Changing a minibinder against UPF0122 protein GXY84_09410 from Clostridiales bacterium

Target sequence: MGKNRLNKKVGYGMLAAFYAPLLTDRQQALLELYCDEDLSLSEIAGQLSISRQAVSDNLNRAYERLDELESHLQLFQSFIRTREQVQACRDLLRRVKASPDTQQYLEQALATLGEGEVGEGGKDGI

Starting binder sequence: PPRLRISRENLEYFAEEAPSRFVRRFARRALAAIDAGEYDHVEFHNPEGEGWMFELVPREGRAA

Predicted structure:
């Protein structure tokens, strides 16, 4: 159970999805095989016709790139914080009892805050 | 670097929408473990520069 508490491969798999356009084609292919398709280093080496050590080295460089990107840009962290803030705001607004004269503004606010809920931004990684 | 708490809503989003099946599977397992009372929540962080990872955080007073 302790090993399953910390998920580095899942973490980098998520970051790869957010930063895909900023990675080289090699880095994207490698991360897809390792993080999305869950191939072993040996299986990837066979598929790409390179040594297992070359796979490991390339994967480590891809991870270092993702570290740099998230440390400077925080795209994933910002995505999460924004979603949390939007949901918290929606939850508060749903508790408001608006008068007939102001109900349209409440509904307009809720509609504005709901634009990202259907997953459009997350699906594209932006 | 700060630890980022991942809400249940965001875990549900990842379970359905993450492009990696590995991430989707993790999110579903994390939700189940939280519902079973084994863990309290999930965090995203980079402990001591070891790499960005998700962590299942135990409930207070529970043996890990």
């Amino acid at each position: 159970m302790g090993k399953n508490r910390l998920n580095k491969k899942v973490g980098y798999g998520m970051l790869a999805a957010f930063y895909a356009p900023l990675l080289t084609d090699r880095q994207q292919a490698l991360l897809e095989l390792y993080c999305d398709e869950d191939l072993s280093l040996s299986e990837i080496a066979g598929q790409l016709s390179i040594s297992r050590q070359a796979v490991s080295d390339n994967l480590n460089r891809a991870y270092e790139r993702l570290d740099e990107l998230e440390s400077h840009l925080q795209l994933f962290q910002s995505f999460i914080r924004t979603r949390e803030q939007v949901q918290a705001c929606r939850d508060l607004l749903r508790r408001v009892k608006a008068s007939p004269d102001t109900q349209q503004y409440l509904e307009q606010a809720l509609a504005t805050l709901g634009e990202g809920e259907v997953g459009e931004g997350g699906k594209d990684g932006i | 670097p700060p630890r980022l708490r991942i809400s249940r809503e965001n875990l549900e989003y990842f379970a359905e929408e993450a492009p990696s099946r590995f991430v989707r599977r993790f999110a579903r397992r994390a939700l189940a473990a939280i519902d079973a009372g084994e863990y309290d929540h999930v965090e995203f962080h980079n402990p001591e520069g070891e790499g960005w990872m998700f962590e299942l955080v135990p409930r207070e007073g529970r043996a890990a």

All structures and outcomes here are computed rather than measured, with each effect judged by comparing predicted interfaces.

Problem 1. Each step is compared with the reference, the best design so far, which is initially the starting binder. Binder F44, in the second strand, packs against target L15, F76 and Q77. Is F44S predicted to impair binding?

Solution. Yes, predicted binding is impaired, and the change is dropped. Serine reaches only target F76, and binder F14, F26 and Y39 each lose a contact. A small polar side chain probably cannot cover the largely hydrophobic patch that the ring occupied.

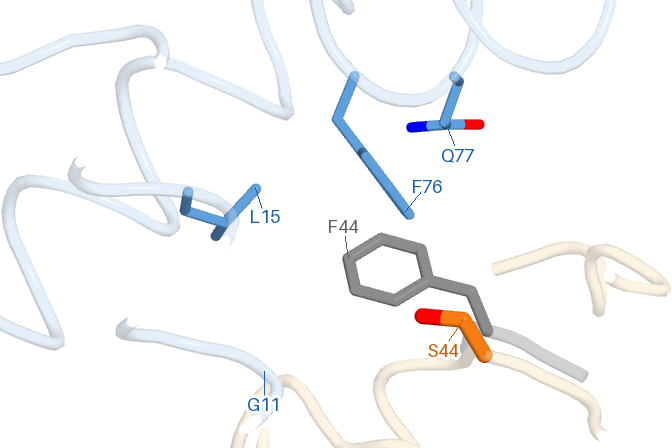
F44S near target G11, L15, F76 and Q77, with the old side chain gray, the new one orange and target residues blue. Each close-up shows one of several predicted models, with close polar atoms joined by dashes; the text follows the consensus of the predictions, so the two can differ.

Problem 2. Binder A64, the last residue of the chain, makes no lasting contact with the target. Does the A64Y variant retain less predicted affinity than the reference?

Solution. No, it is predicted to retain about the same, so the reference stands. Tyrosine finds no lasting partner either, presumably because this tail lies away from the interface.

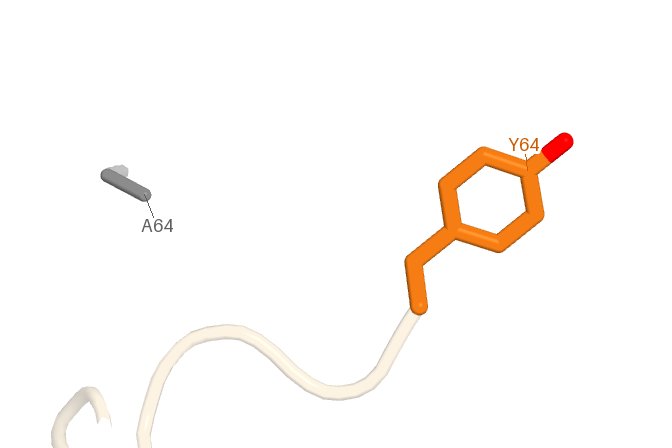
A64Y, with the old binder laid onto the new pose and no target residue close enough to be drawn.

Problem 3. Binder N10, in the first helix, rests against target I80 and R83 and hydrogen bonds to R83 and E84. Is N10F harmful or helpful to the modelled complex?

Solution. Harmful, so it is set aside. Phenylalanine packs against target F79, I80 and R83 but cannot form either hydrogen bond, and binder F14 loses touch with target I80. The extra packing apparently does not repay the lost polar contacts.

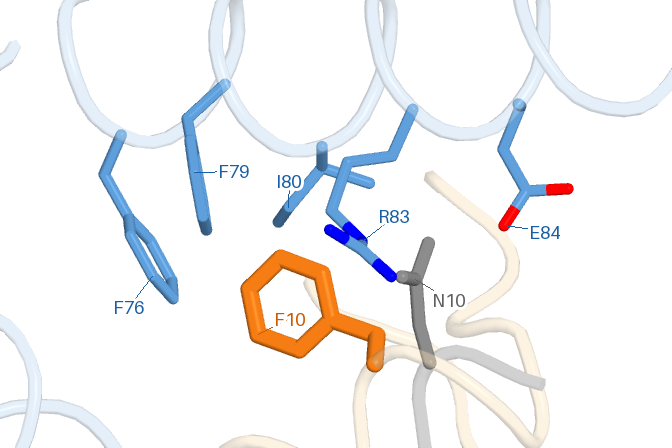
N10F beside target F76, F79, I80, R83 and E84.

Problem 4. Binder F22, in the second helix, lies against target K9, V10 and D38. Rank F22A against the reference: which is predicted to bind more strongly?

Solution. The variant appears stronger, and F22A is carried forward. Alanine sits against target D36, and the backbones of binder R21 and A22 both hydrogen bond to that residue. Removing the ring may let the start of the helix approach the aspartate, whose charge suits the free backbone NH groups found there.

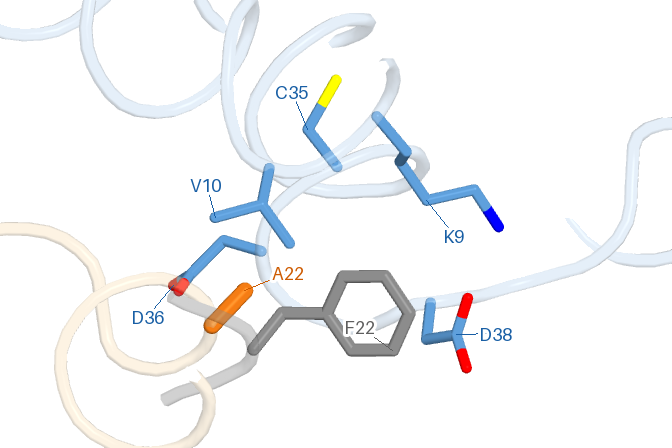
F22A with target K9, V10, C35, D36 and D38.

Problem 5. Binder L56, in the third strand, packs against target R5 and pairs with it backbone to backbone. Compare the L56D variant with the reference: which is expected to bind more tightly?

Solution. The reference is, so leucine stays. Aspartate might seem a natural partner for arginine, yet it makes no lasting target contact, and binder Y39 also loses target R5. Leucine probably supports the strand pairing by lying along the nonpolar part of the arginine, which a charged replacement does poorly.

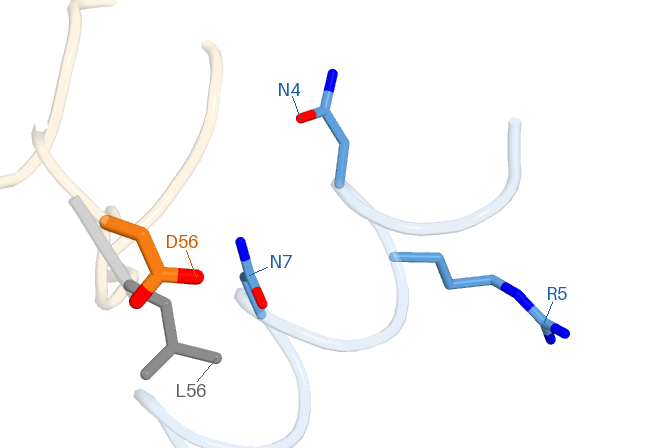
L56D near target N4, R5 and N7.

Problem 6. Binder R5, in the first strand, only grazes target I80 and E84. In the current reference, binder N10 hydrogen bonds to target R83, E84 and Q87 and leans on R83. How is predicted binding affected by R5Y+N10T?

Solution. Positively, and both changes join F22A in the reference. Binder Y5 stays as peripheral as the arginine was. Binder T10 gives up the bond to target Q87 but keeps those to R83 and E84, so a small polar residue seems to suit the site. The contacts do not explain the gain, and neither change can be credited alone.

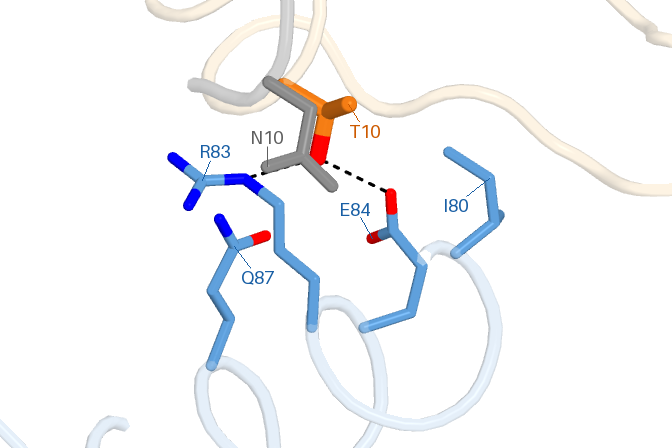
N10T with target I80, R83, E84 and Q87.

Problem 7. Binder L56 and P58, in the loop just after the third strand, both pack against target R5, and L56 also pairs with its backbone. Is L56K+P58D predicted to impair binding?

Solution. Yes, predicted binding suffers, and the pair is dropped. Neither new residue holds on to the target. Binder R25 gains a salt bridge to target D38, but binder R21 and A22 lose their backbone bonds to D36. Losing the nonpolar packing around target R5 is a likely cause, though this step cannot divide the cost between the changes.

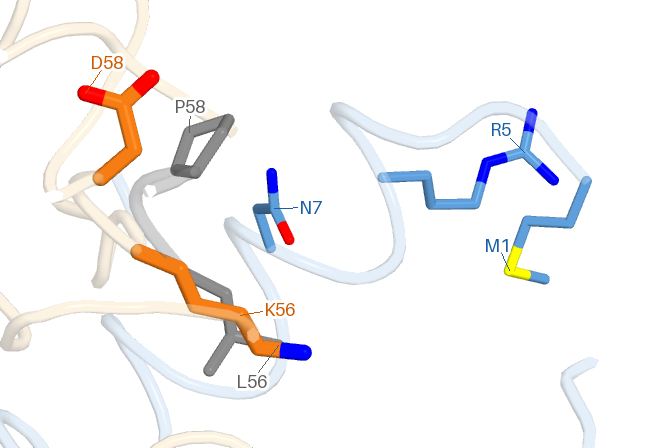
L56K+P58D near target M1, R5 and N7.

Problem 8. Binder Y13, in the first helix, rests on target F79 and R83. Does the Y13W variant retain less predicted affinity than the reference?

Solution. No, the prediction is about the same, and tyrosine stays. Tryptophan touches the same target residues, suggesting that either ring covers this surface adequately. Elsewhere, binder E9 comes near the like-charged target D91, and binder L4 loses target R81.

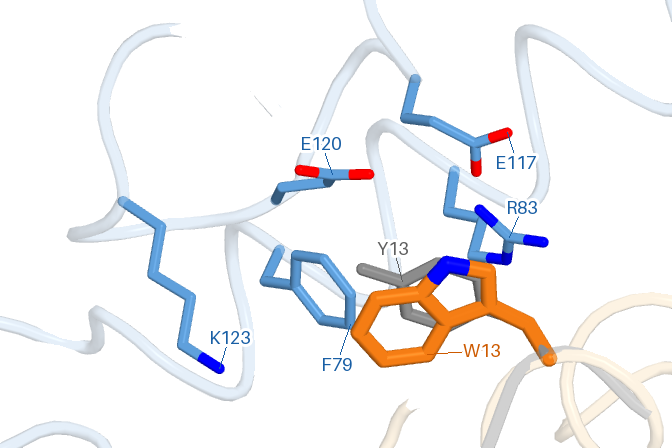
Y13W with target F79, R83, E117, E120 and K123.

Problem 9. Binder P58 sits against target R5. With binder L56 left in place, is P58D harmful or helpful to the modelled complex?

Solution. Harmful, so proline stays. Aspartate forms no lasting contact with target R5. Binder S20, R21 and A22 also lose their hydrogen bonds to target D36, and new contacts with target K9, C35 and D38 evidently do not compensate. Proline may contribute both a nonpolar surface and a stiffer loop that steadies the pose.

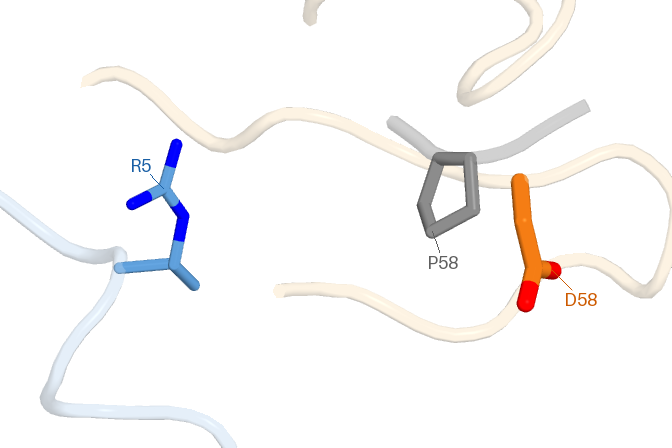
P58D beside target R5.

Problem 10. Binder T10 hydrogen bonds to target R83 and E84 and packs against R83. Rank T10Y against the reference: which is predicted to bind more strongly?

Solution. The reference, by a wide margin, so threonine stays. Despite its hydroxyl, tyrosine keeps neither hydrogen bond and lies against target F79, I80 and R83, as phenylalanine did. Binder Y13 loses target R83, and binder F14 loses F79 and I80. A large ring here seems to crowd out its neighbors while sacrificing the polar contacts.

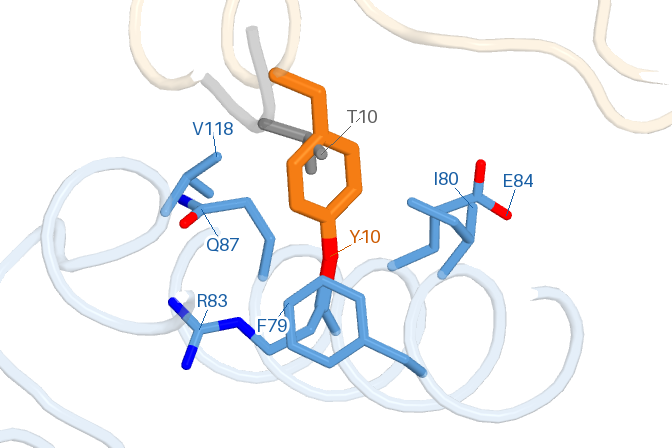
T10Y among target F79, I80, R83, E84, Q87 and V118.

Problem 11. Binder V23, in the second helix, touches target M14. Compare the V23M variant with the reference: which is expected to bind more tightly?

Solution. The V23M variant, which becomes the reference. Methionine reaches both V10 and M14 of the target. Binder A18 and P19 now also meet target M14, although binder F54 loses it and binder F44 loses target L15. The longer, flexible side chain probably fits this hydrophobic surface more fully.

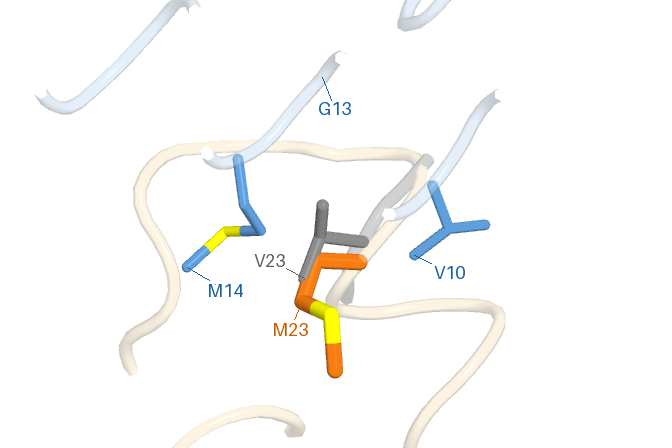
V23M with target V10, G13 and M14.

Problem 12. Binder R21, in the second helix, hydrogen bonds to target D36 through its backbone. Binder F54, in the third strand, pairs with the backbone of target N7 and packs against V10, G11 and F76. How is predicted binding affected by R21T+F54Q?

Solution. Negatively, and neither change is kept. Both backbone bonds survive, and binder T21 adds packing against target D36. Binder Q54 keeps target V10 but loses G11 and F76. Putting a polar amide in that nonpolar site is a plausible cause, but the changes are not tested separately.

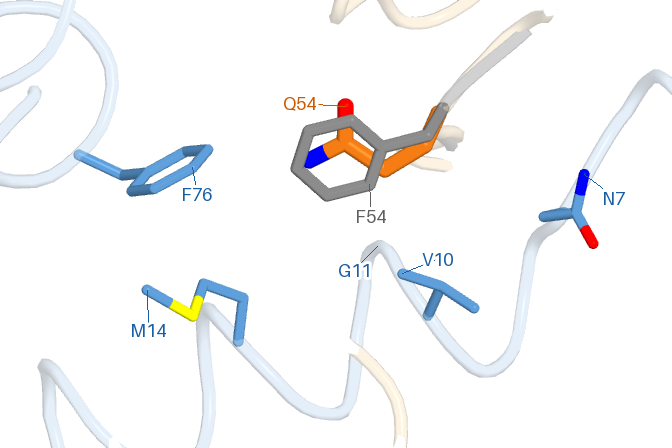
F54Q with target N7, V10, G11, M14 and F76.

Problem 13. Binder L4, in the first strand, lies against target Q77, I80 and R81. Is L4Y predicted to impair binding?

Solution. No; predicted binding is left about as it was, and leucine stays. Tyrosine packs against target Q77 and I80 and hydrogen bonds to Q77 and R81. These bonds may add little because they replace similar bonds to water.

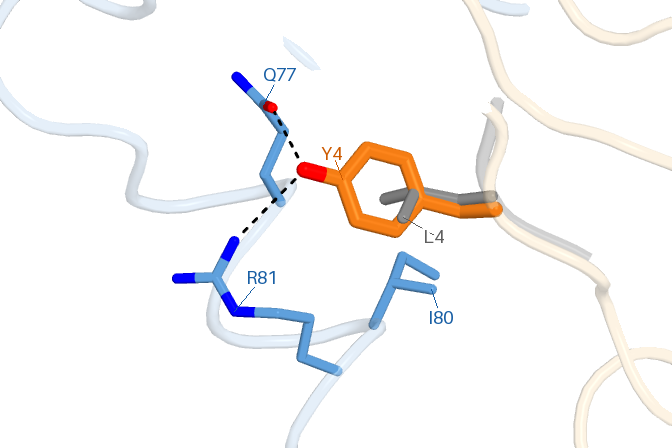
L4Y beside target Q77, I80 and R81.

Problem 14. Binder A18, in the loop between the helices, packs against target M14. Does the A18V variant retain less predicted affinity than the reference?

Solution. Yes, it is predicted to retain less, so alanine stays. Although larger, valine only brushes target M14. Binder P19 loses target M14 and A17, and binder P58 loses target R5. The branched side chain may keep the loop from settling closely on the target.

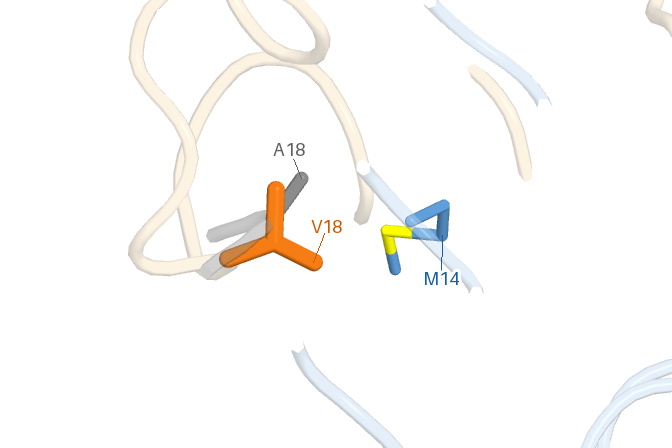
A18V next to target M14.

Problem 15. Binder E17, in the first helix, has no lasting target contact. Is E17L harmful or helpful to the modelled complex?

Solution. Neither; it is roughly neutral and is not adopted. Leucine also stays out of contact, so the added hydrophobic surface presumably has nothing to pack against.

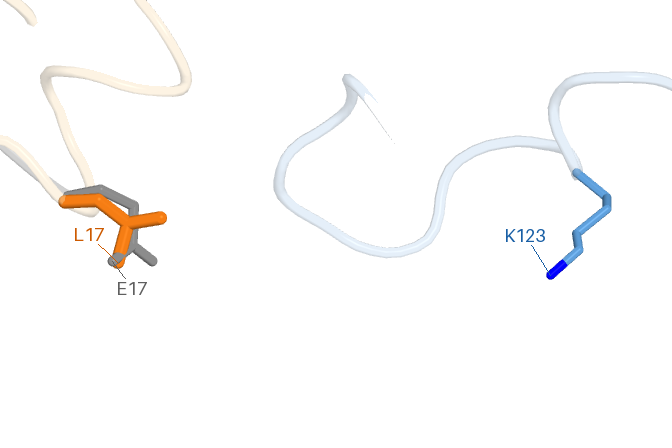
E17L near target K123.

Problem 16. Binder S7, in the loop before the first helix, hydrogen bonds to target E84 through both backbone and side chain. Binder M23 packs against target V10 and M14. Rank S7V+M23L against the reference: which is predicted to bind more strongly?

Solution. The reference is far ahead in the prediction, and both changes are dropped. Binder L23 keeps both of methionine's partners, though binder A18 loses target M14. Binder V7 touches target E84 without hydrogen bonding, and binder T10 loses its bond to E84 too. Leaving that carboxylate without these partners is a likely cost, but a share for M23L cannot be excluded.

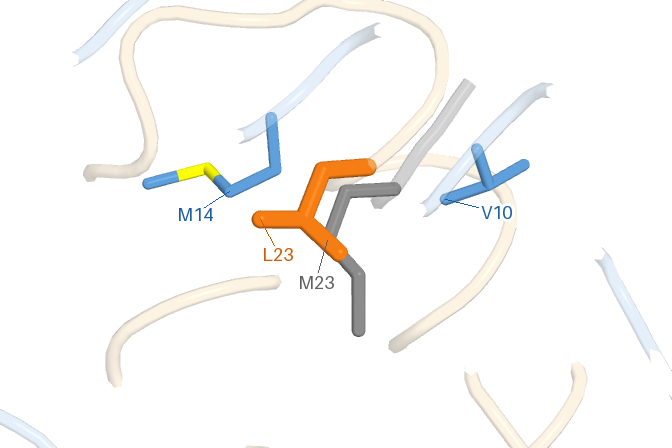
M23L with target V10 and M14.

The best design overall is R5Y+N10T+F22A+V23M, with a confidently modelled interface and predicted binding far better than at the start.

Final binder sequence: PPRLYISRETLEYFAEEAPSRAMRRFARRALAAIDAGEYDHVEFHNPEGEGWMFELVPREGRAA

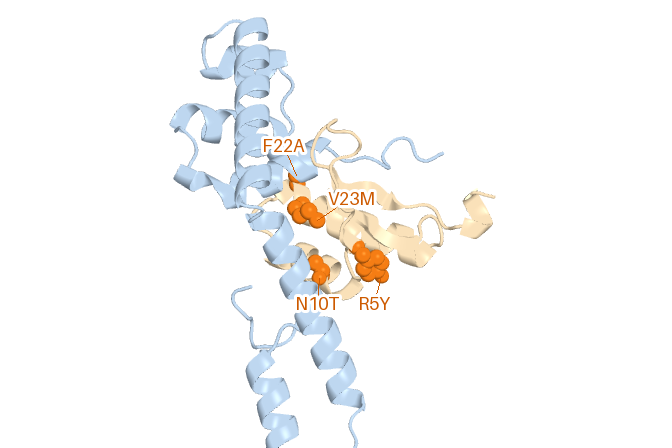
The whole final complex, with the target pale blue, the binder pale orange and side chains that differ from the start as orange spheres.

The predictions favor a binder that covers the hydrophobic surface around target V10, M14, L15, F76, F79 and I80. Aromatic residues at binder 14, 44, 52 and 54 supply much of this cover, although only position 44 is tested alone. Methionine does better than valine at binder 23, and alanine better than valine at 18. The binder's third strand pairs with the backbone of target R5 and N7, with binder L56 and P58 giving nonpolar packing against the arginine.

Around that surface, the predictions favor small residues that allow hydrogen bonds: serine at binder 7 and threonine or asparagine at 10 for target R83 and E84, and alanine at 22 to bring the backbone to target D36. They disfavor aromatic rings at binder 10 and 22, serine at 44, and charges at 56 and 58. Larger or more hydrophobic residues tried at binder 4, 13, 17 and 64 bring no clear predicted gain.